# Mutating an antibody against the HypC/HupF chaperone

The starting design is an antibody Fv directed at the hydrogenase assembly chaperone HypC/HupF from Streptosporangiaceae. All structures and binding outcomes here are computed, and none has been measured.

Starting design: VH: QVQLVQSGAEVKKPGSSVKVSCKASGYGTIILLSSWVRQAPGQGLEWIGGIMINYGYANYNAKFQGRVTITVDKSTTTAYMELSSLRSEDTAVYFCARLILDEEDELIIVWGQGTTVTVSS VL: DIQMTQSPSSLSASVGDRVTITCKASQSVSKLLAWYQQKPGKAPKFLIYADDSLDSGVPDRFSGSGSGTDFTLTISSLQPEDFATYFCQQLYSVPATFGQGTKLEIK

Target: MTGPGDCPAGVCVTCSDEAVPMTVLRLVEPDLAMAGTGGAVQEVSVALVDAAVGDTVLVHAKEAIAVIAKGAGDEQA

Predicted starting complex, target first:
């Protein structure tokens, strides 16, 4: 399938650096978290969002910019 | 403790597809990420891809050139790996592995028992 | 892709010996490295992140150390059940590559 890094024929100078969804694995002081995709883990800043372990955040340049899904077991809104 | 149980062994012909399942069972730890790894006879471990269980977003090793699809059924916490256009060199034991929080809130990795896939005419 | 190189590829040792297995990454992986033990015909078993003690089922004779590119798994006093193949895996970037393995054999 076409994924990140694919470029239009004949016009590609750089591939886009899009935000990536990641699961918060562990909160680390201050305002940092370990977050992961399906195969890799990174340290990211969560200073701009209110994220908890198990939440899915949207990450750009190692910064969480939105919480896009809450973790399982938190059904009260 | 969490246990990962995989579907049974498969014998396949070249050009066909195989779909392996991996279901978590056991007391309610938080299951965060799932990945798939294979081991050909006498060889080391090769990472295939992984998926975020809660969100369903998957990443793949480019080596598989779009032949692999990893999915999750969130309601049953079951992950699936489907490998298409099978070749004889796809003969291997296929393992699922998951990153979880254990009862002490420590990140650990748990492995399934493996699923043998044999590709032969 | 980040390449993971284990040393040695194989090792003969006696019960009671102290052994050290190393894993070198082609670029920094921070502390994001896992060690696994695998016995013939079995799934790998998670041992430890780099230098964290995470699993209560892993004997305290196993320890990990390292950061960046150079990582070490140490077994302080070998037991008969420790003869196996050991793998490292980096968890820093996709694909989450493994080392080629170190086979630890009884002498």
């Amino acid at each position: 399938m076409t994924g990140p890094g694919d470029c239009p024929a004949g016009v590609c100078v750089t591939c886009s650096d899009e935000a990536v969804p990641m699961t918060v694995l562990r909160l680390v002081e201050p305002d940092l978290a370990m977050a992961g995709t399906g195969g890799a883990v990174q340290e990211v800043s969560v200073a701009l969002v209110d994220a908890a372990v198990g939440d899915t955040v949207l990450v750009h340049a190692k910064e969480a910019i939105a919480v896009i899904a809450k973790g399982a077991g938190d059904e009260q809104a | 403790q969490v246990q990962l149980v995989q579907s049974g062994a498969e014998v396949k012909k070249p050009g066909s597809s195989v779909k392996v399942s991996c279901k978590a069972s056991g007391y309610g730890t938080i299951i965060l990420l799932s990945s798939w790894v294979r081991q050909a006879p006498g060889q080391g471990l090769e990472w295939i891809g992984g998926i975020m269980i809660n969100y369903g977003y998957a990443n793949y090793n480019a080596k598989f050139q779009g032949r692999v699809t990893i999915t999750v059924d969130k309601s049953t916490t079951t992950a699936y790996m489907e490998l298409s256009s099978l070749r004889s060199e796809d003969t291997a034991v296929y393992f699922c592995a998951r990153l979880i929080l254990d009862e002490e809130d420590e990140l650990i990795i748990v492995w399934g028992q493996g699923t043998t896939v044999t590709v032969s005419s | 892709d980040i390449q993971m190189t284990q040393s040695p590829s194989s090792l003969s040792a006696s019960v009671g010996d102290r052994v050290t297995i190393t894993c070198k990454a082609s670029q920094s992986v921070s502390k994001l490295l896992a060690w696994y033990q695998q016995k013939p015909g079995k799934a790998p078993k998670f041992l430890i992140y780099a230098d964290d003690s995470l699993d209560s089922g892993v004997p305290d004779r196993f320890s990990g150390s390292g950061s960046g590119t150079d990582f070490t798994l140490t077994i302080s006093s070998l037991q008969p059940e420790d003869f196996a193949t050991y793998f490292c895996q980096q968890l820093y970037s996709v694909p989450a590559t493994f080392g080629q393995g170190t086979k630890l054999e009884i002498k």

H: and L: mark the antibody's heavy and light chains, and residues without a prefix belong to the target. Numbering is sequential along each chain.

At the start, H:L32, H:L33, H:L99 and H:L107 gather around L25. H:M52 lies against P21, M22, T23 and T37, while H:Y55 covers P21, T56 and I68. H:W47 and L:V94 meet a target loop at G39, and L:L91 forms a backbone hydrogen bond with V41. Each mutant is made from, and compared with, the best design so far, called the baseline.

## Mutant 1

Q: Quick check on H:L101V with L:V94I: predicted gain, loss, or wash?

A: Gain, and both mutations enter the baseline. In CDR-L3, the longer L:I94 keeps G39 and also reaches V11, while H:101 only grazes L25 and V53 either way. A salt bridge appears between L:D52 and R26. The added hydrophobic contact may help, but neither mutation is tested alone.

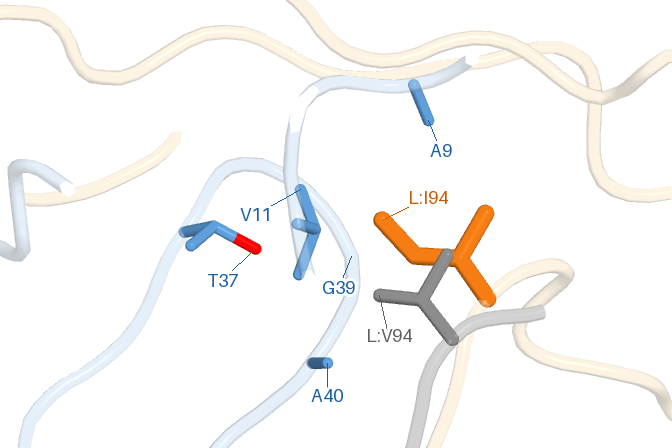
L:V94I near V11, G39 and A40, with the old side chain gray, the new one orange and target residues blue. Dashes in these pictures mark polar contacts in a single prediction; only those that persist from model to model count as bonds in the text.

## Mutant 2

Q: Does the H:L33I mutant lose predicted affinity?

A: No, it gains predicted affinity and becomes the baseline. This CDR-H1 residue keeps G36 and T37 and trades L25 for G38, while the L:D52 salt bridge disappears. Isoleucine branches closer to the backbone, which may suit this glycine-rich stretch.

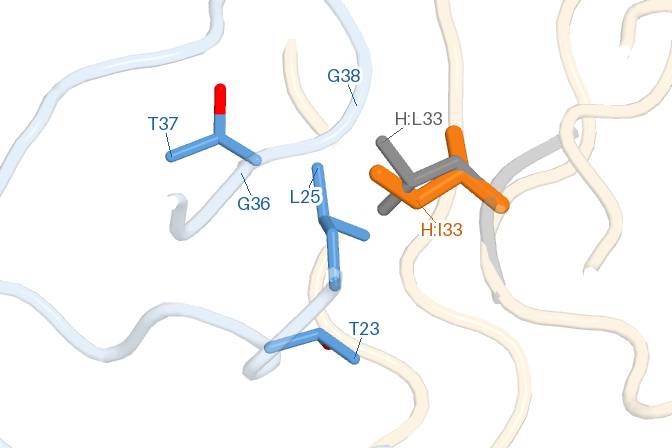
H:L33I beside L25, G36, T37 and G38.

## Mutant 3

Q: Do H:T29N and L:S93P undermine the baseline's modelled binding?

A: Yes, severely, so both are dropped. H:N29 loses threonine's faint contact with the target's C-terminal tail, which H:Y27 and H:T77 also release. L:P93 brushes only A40, and its neighbour L:I94 leaves G39. Proline may distort CDR-L3, though either mutation could be responsible.

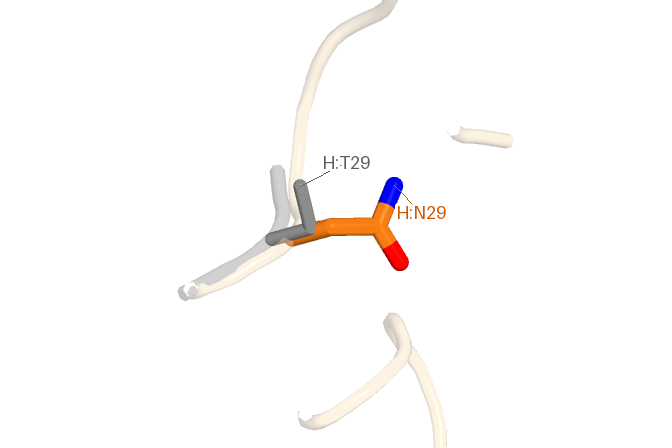
H:T29N, with the old binder laid onto the new pose and no target residue close enough to draw.

## Mutant 4

Q: What is the prediction for H:G50F, H:Y55L and L:A96K: gain, loss, or wash?

A: A large loss, and the baseline stays. No reliable bound arrangement emerges, so any explanation is inference. Phenylalanine and lysine may crowd G38 and G39, where tiny residues sat, while leucine removes the ring that covered P21, T56 and I68.

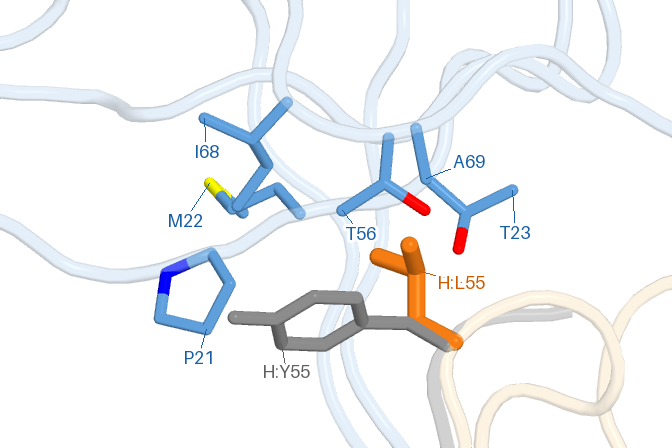
H:Y55L near P21, T56 and I68, with the mutant laid onto the earlier design's pose.

## Mutant 5

Q: Do H:M52Q, L:S93D and L:A96S cost predicted affinity?

A: No, they raise it, and all three carry forward. In a shifted pose, H:Q52 of CDR-H2 still rests against M22 and T37, but adds hydrogen bonds to the backbones of P21 and T23 and to the T23 side chain. Both light-chain positions remain marginal contacts. Glutamine's amide plausibly satisfies polar groups on this strand that methionine could only cover, although its contribution is not isolated.

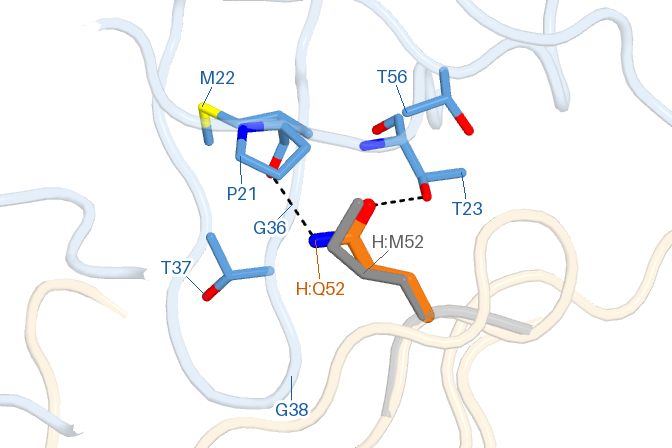
H:M52Q beside P21, M22, T23 and T37, with the old binder laid onto the new pose.

## Mutant 6

Q: Do H:I31S, L:D51A and L:L91Y undermine what the baseline does well?

A: No, predicted binding keeps pace, but the mutations are not kept. H:31 and L:51 make no lasting target contact before or after. The pose shifts, and L:Y91 retains the backbone bond to V41 while adding packing against it, without net benefit.

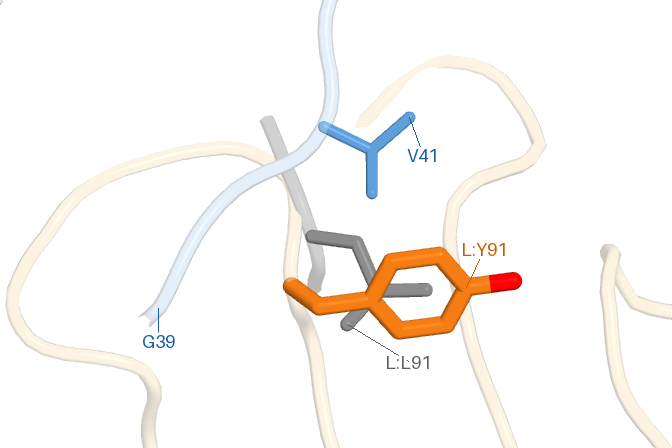
L:L91Y near G39 and V41.

## Mutant 7

Q: And L:L91Y alone: predicted gain, loss, or wash?

A: Loss, so leucine stays. Tyrosine again adds packing against V41, and H:W47 replaces H:N59 in resting against G38. These contacts do not clearly explain the decline. The two accompanying mutations in mutant 6 may have offset it.

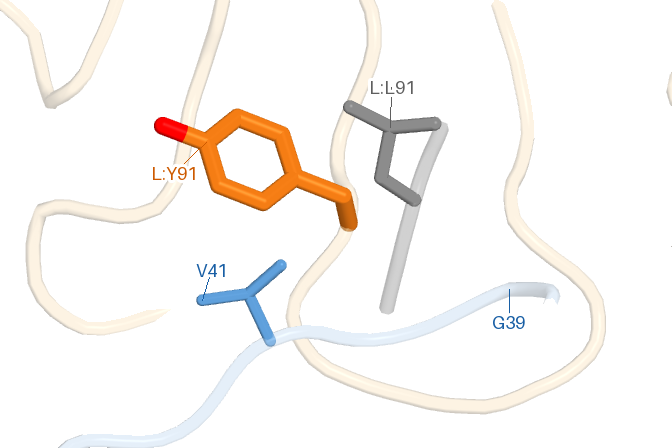
The single mutation L:L91Y beside G39 and V41.

## Mutant 8

Q: Does the mutant with H:Q52Y and H:L107V lose predicted affinity?

A: Yes, a great deal, and it is discarded. It cannot be placed on the target with confidence. Tyrosine probably fits poorly where glutamine bonded to P21 and T23, and the shorter valine may cover L25 less well.

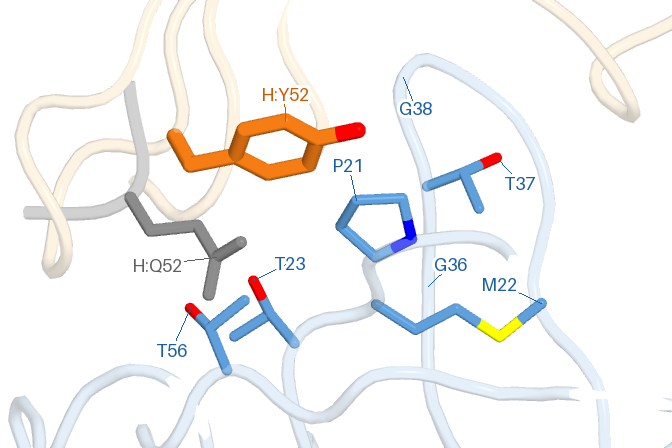
H:Q52Y among P21, M22, T23 and T37.

## Mutant 9

Q: Do H:Q52N, L:D93S and L:S96V undermine the baseline's expected binding?

A: Yes, they weaken it, and none is kept. In a shifted pose, H:N52 bonds to T23 and T56 but loses glutamine's bonds to the target backbone, perhaps because it is one carbon shorter. L:S93 stays peripheral, L:V96 presses against G39 and A40, and H:I33 leaves T37 and G38.

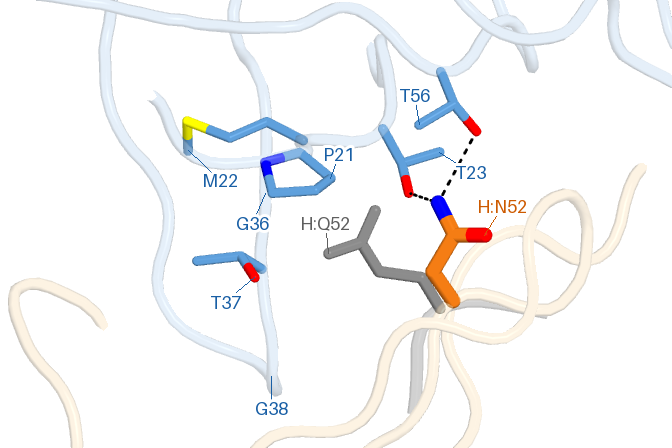
H:Q52N near P21, T23 and T56.

## Mutant 10

Q: Quick check on L:I94Q with L:S96Y: computed gain, loss, or wash?

A: A large loss, leaving the baseline unchanged. L:Q94 gives up G39, while L:Y96 bonds to T37 and lies against G39 and A40. The pose moves, and the backbone bond between L:L91 and V41 breaks. The bulky ring may push CDR-L3 out of register despite its new contacts.

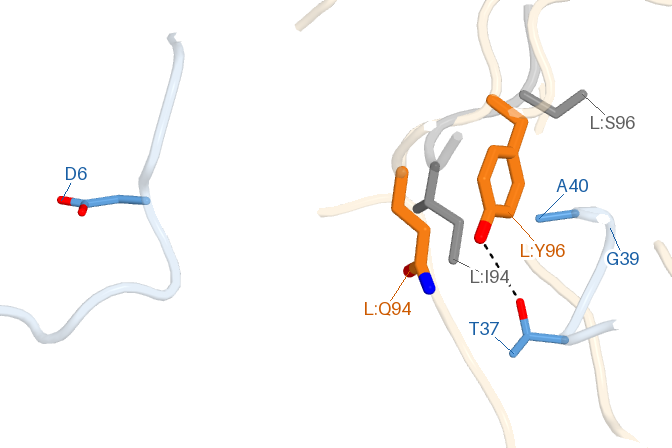
L:I94Q and L:S96Y around T37, G39 and A40.

## Mutant 11

Q: Do H:L32W, H:N59L and L:Y92N lower predicted affinity?

A: Yes, sharply, and all are dropped. H:W32 keeps T23 and L25 and extends to V53 and G54, and L:N92 preserves the bond to Q42. However, H:L59 loses asparagine's hydrogen bond to the G38 backbone, and H:Q52 loses its bond to the T23 backbone. Those losses may outweigh both the wider packing and a salt bridge gained between H:E106 and R26.

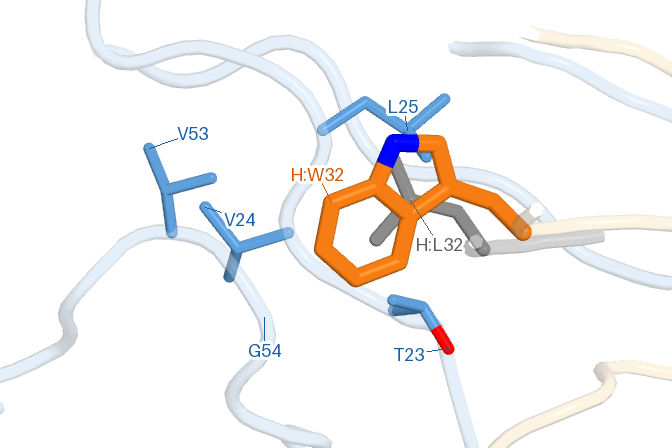
H:L32W beside T23, L25, V53 and G54.

## Mutant 12

Q: Do H:I33L and L:I94L undermine the baseline?

A: Yes, modelled binding weakens, so both isoleucines stay. H:L33 leaves G38 for L25 and G36, L:L94 adds A40 to its G39 contact, and H:N59 stops packing against G38. Leucine and isoleucine are isomers, so shape is the likely cause.

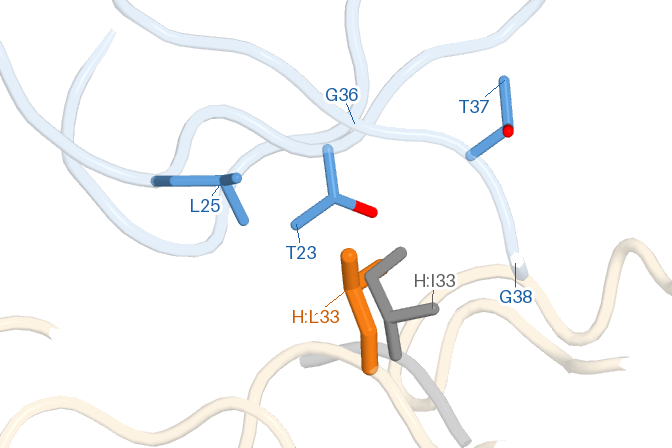
H:I33L near L25, G36, T37 and G38.

## Mutant 13

Q: Is L:L91E with L:D93Y a predicted gain, loss, or wash?

A: A wash, and the baseline stands. L:E91 keeps the V41 bond, which uses only backbone atoms. With the pose shifted, L:Y93 lies against G10, V11 and C12, whereas aspartate merely skimmed G39 and A40. H:I33 and H:N59 lose their packing on G38, so gains and losses may cancel.

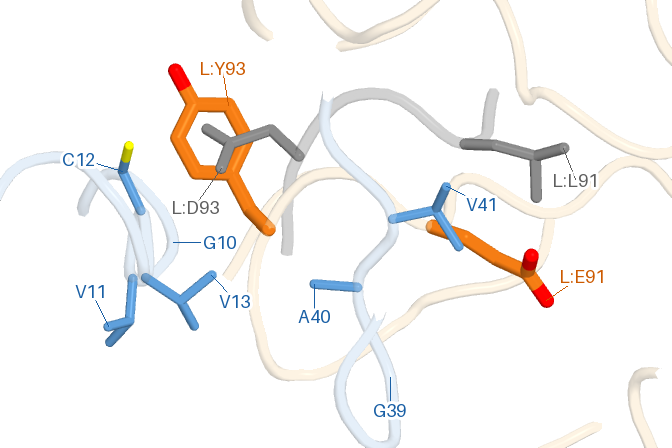
L:D93Y and L:L91E with G10, V11, C12 and V41.

## Mutant 14

Q: Does the mutant with H:D105G and L:V29I lose predicted affinity?

A: No, predicted affinity is preserved, though neither mutation is adopted. Neither position holds a stable target contact in the baseline or the mutant, which probably explains the tolerance.

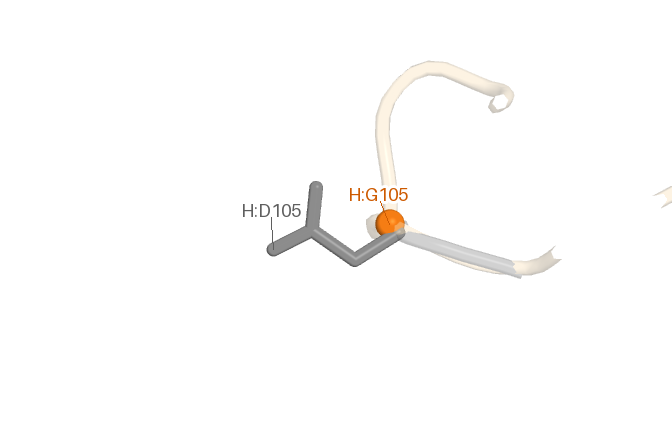
H:D105G, with no target residue near enough to draw.

## Mutant 15

Q: Does H:I33L on its own undermine the baseline's computed binding?

A: Yes, and isoleucine stays. Leucine again keeps T37 but exchanges G38 for L25 and G36. This agrees with mutants 2 and 12, and suggests that H:33 is more useful against the loop than as another partner for L25.

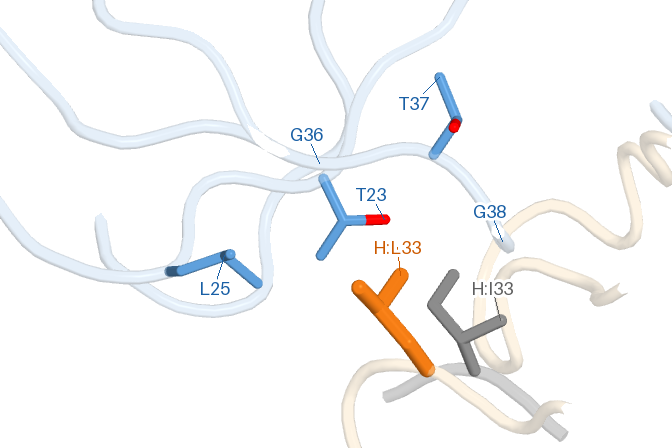
The single mutation H:I33L beside L25, G36, T37 and G38.

## Mutant 16

Q: Quick check on H:L107V, L:Y92T and L:I94R: predicted gain, loss, or wash?

A: A large loss, and none is kept. H:V107 still touches L25. L:T92 bonds to V41 instead of Q42, and L:R94 replaces packing against G39 with a backbone hydrogen bond. As the pose shifts, H:Q52 loses M22 and its bond to the T23 backbone, so the damage may spread beyond the mutated sites.

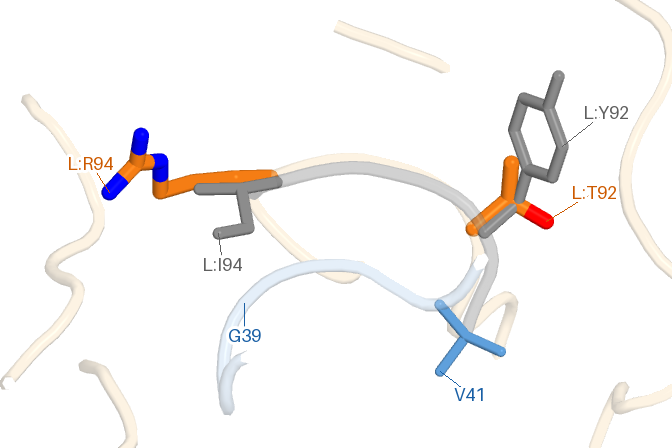
L:I94R and L:Y92T near G39 and V41, with the old binder laid onto the new pose.

## What this target wants

The best design is mutant 5, predicted to bind far better than the start and modelled with a confident interface. It carries H:L33I, H:M52Q, H:L101V, L:S93D, L:V94I and L:A96S.

Final design: VH: QVQLVQSGAEVKKPGSSVKVSCKASGYGTIILISSWVRQAPGQGLEWIGGIQINYGYANYNAKFQGRVTITVDKSTTTAYMELSSLRSEDTAVYFCARLIVDEEDELIIVWGQGTTVTVSS VL: DIQMTQSPSSLSASVGDRVTITCKASQSVSKLLAWYQQKPGKAPKFLIYADDSLDSGVPDRFSGSGSGTDFTLTISSLQPEDFATYFCQQLYDIPSTFGQGTKLEIK

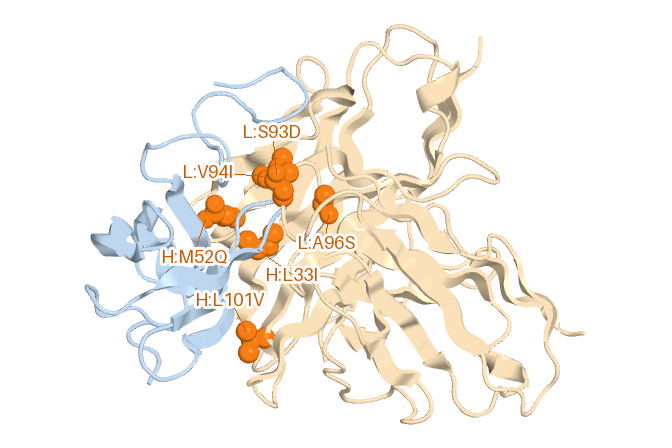
The final complex, with the target pale blue, the binder pale orange and side chains that differ from the start as orange spheres.

Along the target strand from P21 to L25, the predictions favor hydrogen bonds flanked by hydrophobic cover. Glutamine at H:52 reaches the P21 and T23 backbones, the rings of H:Y55 and H:Y57 cover P21, and leucines at H:32, H:99 and H:107 surround L25.

At the loop from T37 to A40, they favor a close fit: isoleucine at H:33 and L:94, asparagine at H:59 bonding to G38, H:W47 against G39, and small residues at H:50 and L:96. The backbones of L:91 and L:92 then secure V41 and Q42. Only two preferences are tested alone, isoleucine over leucine at H:33 and leucine over tyrosine at L:91, so the others rest on combined mutations or modelled contacts.

The predictions argue against bulky residues at H:50 or L:96, against replacing H:Q52 with tyrosine or asparagine, and against glutamine or arginine at L:94. Extra contacts are no guarantee of improvement, especially when they come at the expense of hydrogen bonds to the target's backbone.